# Side-chain swaps in an antibody against tRNA 2-thiouridine synthesizing protein B

A lysine projects from a target loop just after two consecutive prolines, and the starting antibody meets it with both chains. The target is tRNA 2-thiouridine synthesizing protein B from Methanosarcinaceae, possibly just one domain of it. Nothing here has been made or assayed: all structures and outcomes are computed.

Target: MIMSKVHQKKRSYENGGILKDVFLLTKSPDHVRTRLCWRLITQSENVVLYLTGDGVYNLLCPSVQKLPPKKILVCKEDQKARGVQIEGIVITLIDFYDRMIEDIMDEKNKVYVF

Starting antibody Fv: VH: QVQLQQWGAGLLKPSETLSLTCAVYGGSISGYLWSWIRQPPGKGLEWIGEIHTNGYRSYNPSLKSRVTISVDTSKNQFSLKLSSVTAADTAVYYCARTRQHDDYLVTDNWGQGTLVTVSS VL: DVVMTQSPLSLPVTPGEPASISCRSSQSLVYSSGLTYLDWYLQKPGQSPQLLIYLISKRFSGVPDRFSGSGSGTDFTLKISRVEAEDVGVYYCMQMGDDTSTFGQGTKVEIK

Co-folded model of the target and the binder:
């Protein structure tokens, strides 16, 4: 079980981006928790966003403008299964799940699950 | 194959606004990162900024107060404006595309370059 | 701001000799994705820059295998195992960050 942490360490910014606020978004754009996720993202300075499950539908929404495209990582299998077709940059790393687990398990990171 | 063609005024007076356009052929402008890079004569490359067609923009902090990058998806073009130019802004200006290659980002398409001279 | 520092700035070589170019960043280049986008470009005389290496060590399509990249943290190296006449030009490293990108000053490789 991944526990949500709702606090911010000042020192994380002093380490040049080593410490991250990891957002895992599994809910569709119209879900109330999705709105909370995006609101918390705007209050964070060192973000990585993982889109899985129905969260991949967020690629079709204006909310993605809130982050540099390079900070949004997408599950390729979930994207394909839902028919979410995006021309251009969609970062679906070959080692996506390994990367996601590394970030979630890194004790230095703050993890938020939606 | 995507090709980038660029144009704009090549001679400016101090205090004028530099304005360059980059047109995209052989593919859509939508969904990629589009950048401007400049190179003063005999000197190195300097990244100016980038735009994504979703509305995301980022600029070199040293130029940020004077730079605007815009995209016009209906014309398949993006542009650079640099206000209040001086002789220090004399350079060859390049447009470029960042895309995915093997699930990683590469900047592999560059325009031909446009020399802009600011008279002293 | 990330500053990229190349050395040497000028590198005269004899054809067939190896060449090595160093690039050092002012801070670690490990970004939000965990990837390090450290790229190498060659600008041949009179041409636009062309991509050689991305992600520290991956050769771009059509780049000969005599080119190799390596490094980690703040220290990166481009090597040419045997320089050919067509390899002359200015080499740039570039970091592509989450928001901003920065080039090194360039290394001019020329035949002596």
């Amino acid at each position: 079980m991944i526990m949500s942490k709702v606090h911010q360490k000042k020192r994380s910014y002093e380490n040049g981006g080593i410490l991250k606020d990891v957002f895992l978004l599994t809910k569709s754009p119209d879900h109330v928790r999705t709105r909370l996720c995006w609101r918390l993202i705007t209050q964070s300075e060192n973000v990585v966003l993982y889109l899985t499950g129905d969260g991949v539908y967020n690629l079709l929404c204006p909310s993605v403008q809130k982050l540099p495209p390079k900070k949004i990582l997408v599950c390729k299998e979930d994207q394909k299964a839902r028919g979410v077709q995006i021309e251009g940059i969609v970062i679906t790393l070959i080692d996506f799940y390994d990367r996601m687990i590394e970030d979630i398990m890194d004790e230095k990171n703050k993890v938020y699950v939606f | 194959q995507v090709q980038l063609q660029q144009w704009g005024a090549g001679l400016l007076k101090p205090s004028e606004t530099l304005s360059l356009t980059c047109a995209v052929y052989g593919g859509s402008i939508s969904g990629y990162l589009w950048s401007w890079i400049r190179q003063p004569p005999g000197k190195g490359l300097e990244w100016i900024g980038e735009i994504h067609t979703n509305g995301y923009r980022s600029y070199n902090p040293s130029l940020k107060s004077r730079v605007t990058i815009s995209v016009d998806t209906s014309k398949n073009q993006f542009s650079l404006k640099l206000s209040s130019v001086t002789a220090a802004d004399t350079a060859v200006y390049y447009c470029a595309r960042t895309r995915q290659h093997d699930d990683y980002l590469v900047t592999d398409n560059w325009g031909q370059g446009t020399l802009v001279t600011v008279s002293s | 701001d990330v500053v990229m520092t190349q050395s040497p700035l000028s590198l005269p070589v004899t054809p067939g000799e190896p060449a090595s170019i160093s690039c050092r960043s002012s801070q670690s280049l490990v970004y939000s994705s965990g990837l390090t986008y450290l790229d190498w470009y060659l600008q041949k005389p009179g041409q636009s820059p062309q991509l050689l290496i991305y992600l520290i060590s991956k050769r771009f399509s059509g780049v000969p295998d005599r080119f190799s990249g390596s490094g980690s943290g703040t220290d990166f190296t481009l090597k040419i195992s045997r320089v050919e006449a067509e390899d002359v030009g200015v080499y740039y490293c570039m970091q592509m960050g989450d928001d901003t990108s920065t080039f090194g000053q360039g290394t001019k490789v020329e035949i002596k």

Numbering is sequential along each chain. H: and L: mark the antibody's heavy and light chains; unprefixed residues belong to the target. That lysine, Lys70, forms a salt bridge with H:Glu50, while the heavy chain also covers the loop from Glu87 to Ile91. Each mutant is built on and compared with the incumbent, the best design so far.

## L:p.Ser32Asn and L:p.Asp98Leu

Q: What follows from L:p.Ser32Asn in CDR-L1 with L:p.Asp98Leu in CDR-L3?

A: A predicted loss. L:Ser32 hydrogen-bonds through its backbone to Lys20 and rests against Val48 and Lys71; asparagine merely grazes Leu73 and Arg99. L:Leu98 still lies against Lys71, but without a complementary charge. New contacts between L:Ser33 and Arg99 apparently fail to compensate.

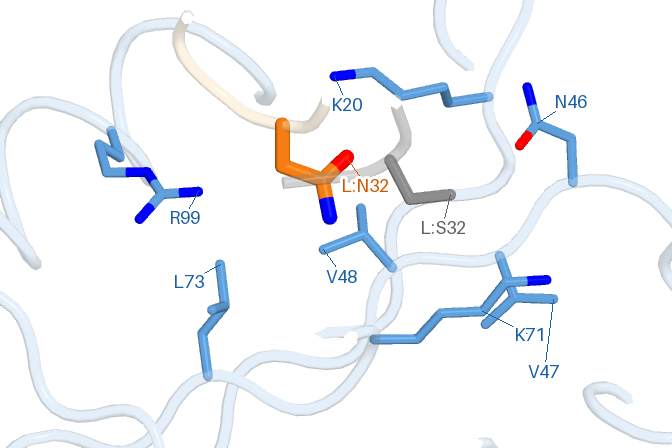
L:p.Ser32Asn near Lys20, Val48, Lys71, Leu73 and Arg99, with the old side chain gray, the new one orange and target residues blue. Here and below, any dashes link polar atoms that lie close in one sampled model; the discussion ignores those that don't recur across predictions.

## H:p.Gly31Ser and L:p.Asp99Glu

Q: How does H:p.Gly31Ser in CDR-H1 fare alongside L:p.Asp99Glu in CDR-L3?

A: The score is essentially unchanged. The backbone hydrogen bond from H:Gly31 to Ile89 moves to Gly88 with serine, and the longer L:Glu99 settles against Pro68, which aspartate scarcely reaches. Both swaps are modest, and the incumbent stays.

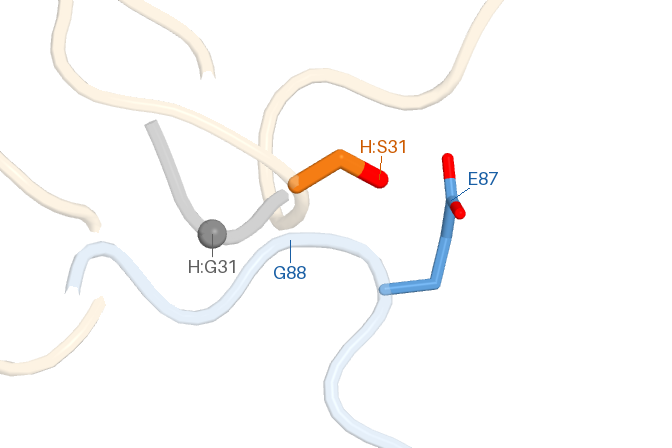
H:p.Gly31Ser beside Glu87 and Gly88.

## H:p.Glu50Arg and L:p.Ser32Tyr

Q: Suppose we combine H:p.Glu50Arg in CDR-H2 with L:p.Ser32Tyr?

A: The mutant is far inferior by the score, and the model cannot place it reliably. Arginine puts a positive charge where glutamate pairs with Lys70, and tyrosine brings a large ring to serine's spot beside Val48. Repulsion, crowding or both could be responsible.

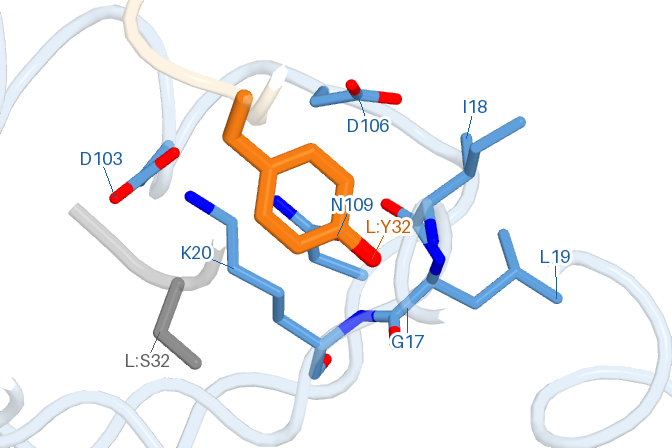
L:p.Ser32Tyr overlaid on the incumbent's pose, near Leu19, Lys20, Asp103 and Asp106.

## H:p.Ser28Lys and H:p.Gln100Tyr

Q: What about H:p.Ser28Lys in CDR-H1 and H:p.Gln100Tyr in CDR-H3?

A: This pair is inferior by the score. Lysine turns a glancing contact with Glu87 into a salt bridge, and tyrosine extends glutamine's hydrogen bonding from the Val90 backbone to Ile91 and Thr92. However, H:Leu33 and H:Leu105 both lose their packing on Ile89, which may outweigh the added bonds.

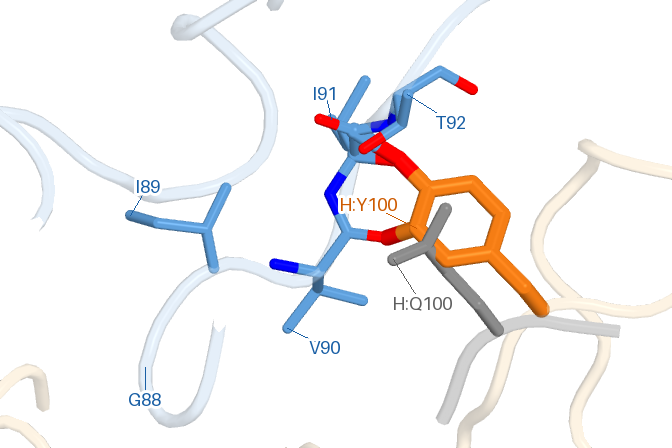
H:p.Gln100Tyr along the stretch from Gly88 to Thr92.

## H:p.Gly31Val and L:p.Gly34Phe

Q: What happens when two CDR1 glycines acquire side chains, through H:p.Gly31Val and L:p.Gly34Phe?

A: The prediction is a loss. L:Phe34 lies against Arg99 and Asp103, where glycine only skims Arg99, but L:Ser32 slips off Lys71. H:Val31 loses the backbone bond to Ile89; perhaps a branched side chain hinders the close approach that glycine and serine allow.

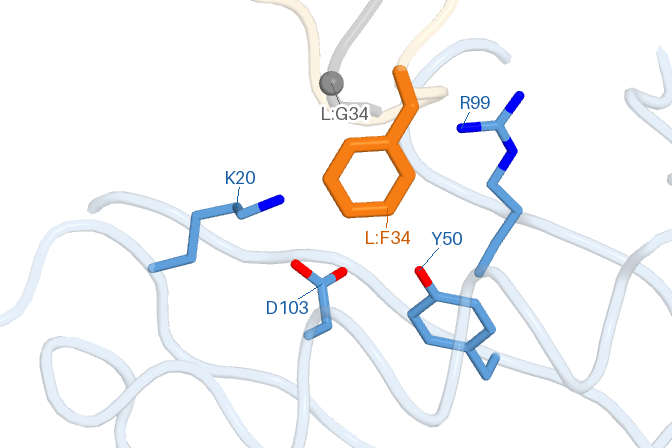
L:p.Gly34Phe with Lys20, Tyr50, Arg99 and Asp103.

## H:p.Ser30Asn and H:p.Leu105Gln

Q: Where do H:p.Ser30Asn in CDR-H1 and H:p.Leu105Gln in CDR-H3 leave us?

A: About level with the incumbent, which remains. Asparagine gives up a faint contact with Glu87. Polar glutamine only brushes Lys70, Ile89 and Ile91, where leucine packs, and L:Gly97 loses its backbone bond to Lys70. New packing of H:His52 on Ile89 and H:Tyr56 on Leu67 may balance this.

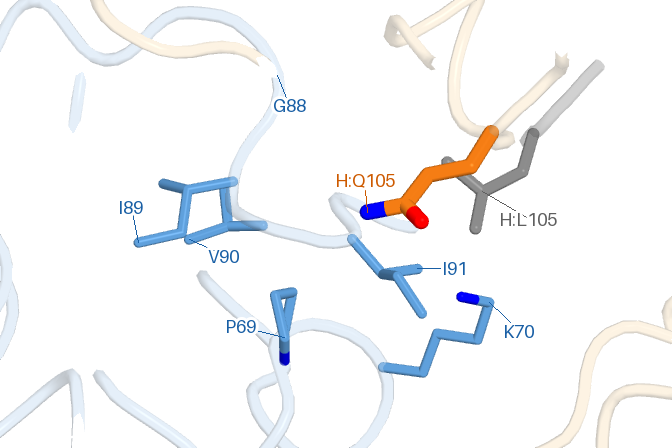
H:p.Leu105Gln near Pro69, Lys70, Ile89 and Ile91.

## H:p.Ser30His and L:p.Asp99Ser

Q: And H:p.Ser30His together with L:p.Asp99Ser?

A: No real change is predicted, so the incumbent holds. The original residues hardly reach Glu87 and Pro68, respectively, and neither replacement keeps a stable contact. In this pose, both positions seem to have little to lose.

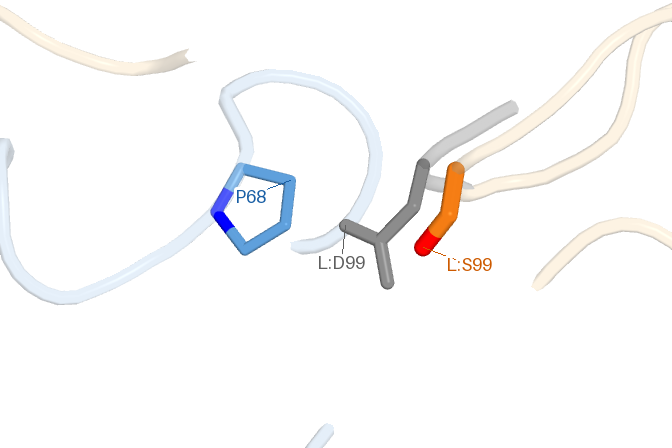
L:p.Asp99Ser near Pro68.

## H:p.Tyr32Lys and H:p.Asp103Leu

Q: What comes of H:p.Tyr32Lys in CDR-H1 with H:p.Asp103Leu in CDR-H3?

A: By the score, an inferior mutant. Lysine trades tyrosine's packing on Gly88 for a salt bridge to Glu87. Leucine can make neither aspartate's salt bridge to Lys76 nor its hydrogen bond to Thr92, and finds little to pack against. The new charge pair apparently does not repay these losses.

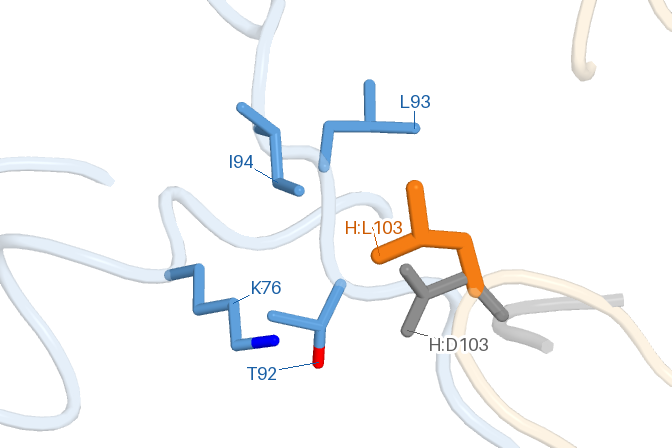
H:p.Asp103Leu with Lys76, Thr92, Leu93 and Ile94.

## H:p.Ser30Gly and H:p.Asn54Gly

Q: What if H:p.Ser30Gly and H:p.Asn54Gly remove side chains from CDR-H1 and CDR-H2?

A: A large predicted gain, and both swaps enter the new incumbent. H:Gly30 grazes Glu87 as serine does, while H:Gly54 gives up asparagine's packing on Gln65. The additions come elsewhere: H:Tyr32 packs on Glu87, H:Leu33 on Lys70, and L:Asp99 forms a salt bridge with Lys71. Glycine's small size and backbone freedom may let the antibody seat more closely, though neither swap can be credited alone.

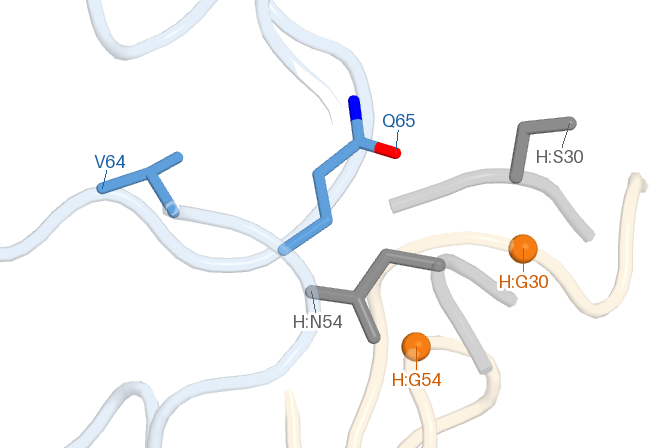
H:p.Asn54Gly and H:p.Ser30Gly, with Val64 and Gln65.

## H:p.His52Tyr and L:p.Gly34Ala

Q: How does the incumbent respond to H:p.His52Tyr in CDR-H2 and L:p.Gly34Ala?

A: With a predicted loss. H:His52 now hydrogen-bonds to the Gln65 backbone and rests on Pro69. Tyrosine packs on Gln65, Pro69 and Ile89 but forfeits that bond, and H:Gln100 loses its packing on Val90. Alanine, like glycine, only skims Arg99. Histidine's shorter polar ring may fit better, although alanine could share the blame.

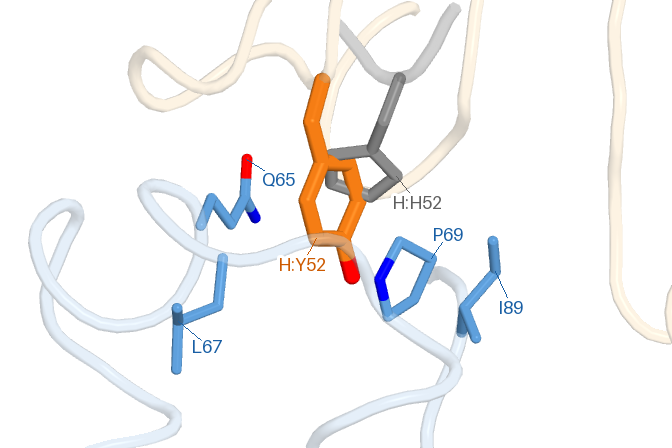
H:p.His52Tyr among Gln65, Leu67, Pro69 and Ile89.

## H:p.Asp103Lys and L:p.Asp98Arg

Q: What do two charge reversals, H:p.Asp103Lys and L:p.Asp98Arg, bring?

A: A large predicted loss, with no dependable docking arrangement. In the incumbent, H:Asp103 pairs with Lys76 and L:Asp98 lies against Lys71. Each swap would set a positive charge beside a lysine, making repulsion a plausible cause.

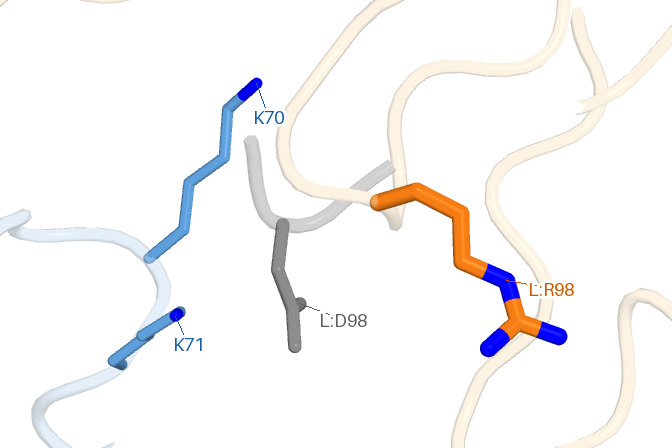
L:p.Asp98Arg overlaid on the incumbent's pose, beside Lys70 and Lys71.

## H:p.Gly31Asp and H:p.Gly55Arg

Q: What results from H:p.Gly31Asp with H:p.Gly55Arg in CDR-H2?

A: The score puts this mutant far below the incumbent, and its pose is uncertain. Aspartate would bring negative charge near Glu87, just where H:Gly31 bonds to the Ile89 backbone. Arginine adds bulk where H:Gly55 brushes Gln65. Either might disrupt the fit.

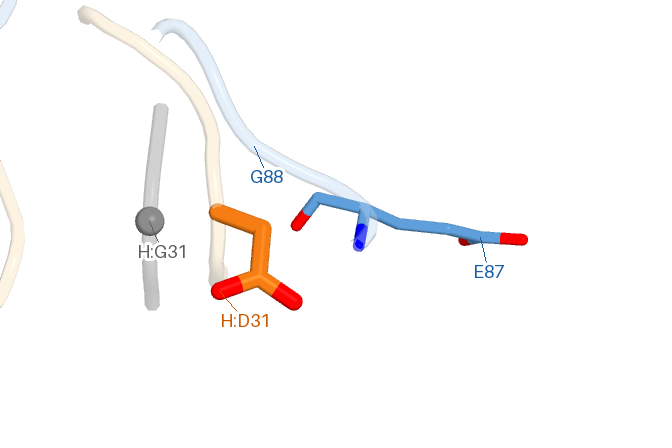
H:p.Gly31Asp near Glu87 and Gly88.

## H:p.Leu33Phe and L:p.Gly97Asn

Q: How do H:p.Leu33Phe in CDR-H1 and L:p.Gly97Asn in CDR-L3 compare with the incumbent?

A: They are far inferior by the score. Phenylalanine keeps leucine's contacts with Pro69 and Lys70 but loses Ile89, and asparagine lacks glycine's backbone bond to Lys70. The H:Tyr32 packing on Glu87 and the L:Asp99 bridge to Lys71 also vanish. Extra bulk around Lys70 may unseat the wider interface.

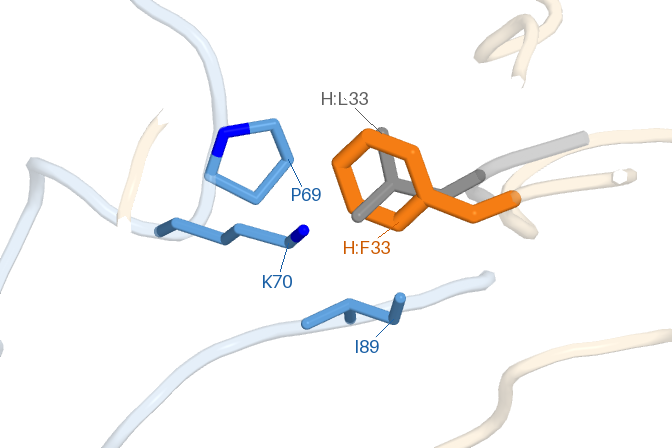
H:p.Leu33Phe with Pro69, Lys70 and Ile89.

## H:p.Gly30Ser and H:p.Arg99Phe

Q: What happens if H:p.Gly30Ser restores serine while H:p.Arg99Phe alters CDR-H3?

A: The mutant is superior by the score and becomes the incumbent, carrying both swaps. Serine lightly touches Gly88 as well as Glu87, phenylalanine grazes Ile89 just as arginine does, and H:Gln100 loses its packing on Val90. These contacts do not explain the gain. Removing a positive charge facing a lysine-rich site might help, but the swaps are not tested separately.

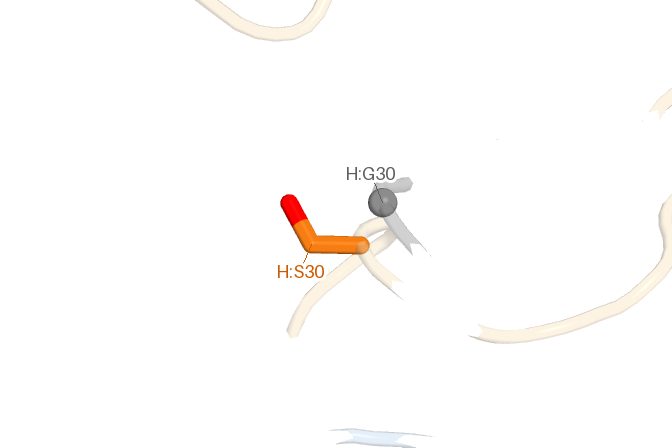
H:p.Gly30Ser, with no target residue close enough to be drawn.

## What the target wants

The last mutant is the best overall, far superior to the start by the score, with a confidently predicted interface. Its net changes are H:p.Asn54Gly and H:p.Arg99Phe.

Final antibody Fv: VH: QVQLQQWGAGLLKPSETLSLTCAVYGGSISGYLWSWIRQPPGKGLEWIGEIHTGGYRSYNPSLKSRVTISVDTSKNQFSLKLSSVTAADTAVYYCARTFQHDDYLVTDNWGQGTLVTVSS VL: DVVMTQSPLSLPVTPGEPASISCRSSQSLVYSSGLTYLDWYLQKPGQSPQLLIYLISKRFSGVPDRFSGSGSGTDFTLKISRVEAEDVGVYYCMQMGDDTSTFGQGTKVEIK

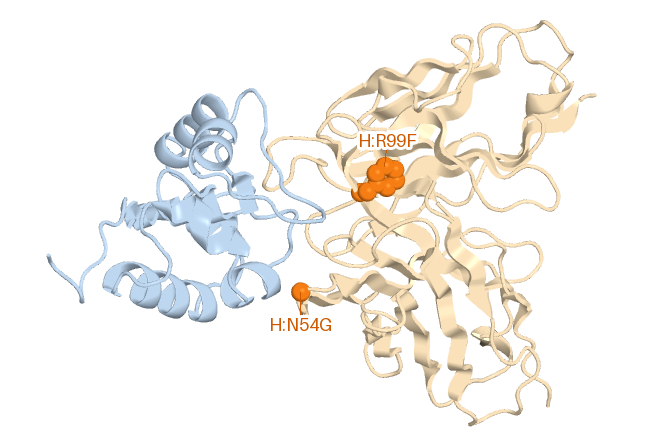
The whole final complex, with the target pale blue, the antibody pale orange and side chains that differ from the start as orange spheres.

The predictions favor acidic partners for the target's lysines: H:Glu50 for Lys70, H:Asp103 for Lys76, and L:Asp98 and L:Asp99 for Lys71. They favor leucine at H:33 against Pro69, Lys70 and Ile89, flanked by H:Tyr32 on Glu87 and Gly88 and by H:Tyr56 on Leu67 and the prolines. H:His52 and H:Gln100 supply polar groups that bond to the target's backbone.

Small residues are favored at H:31 and L:97, whose backbones make hydrogen bonds, and at L:32 beside Val48. The best design also has glycine at H:54 and phenylalanine at H:99. H:30 appears tolerant, and H:105 accepts glutamine in the starting context.

Because every swap comes paired, single-position preferences remain inferences. The predictions argue against positive charges facing the lysines, against bulk at the close backbone contacts, and against adding salt bridges to Glu87 while giving up established contacts elsewhere.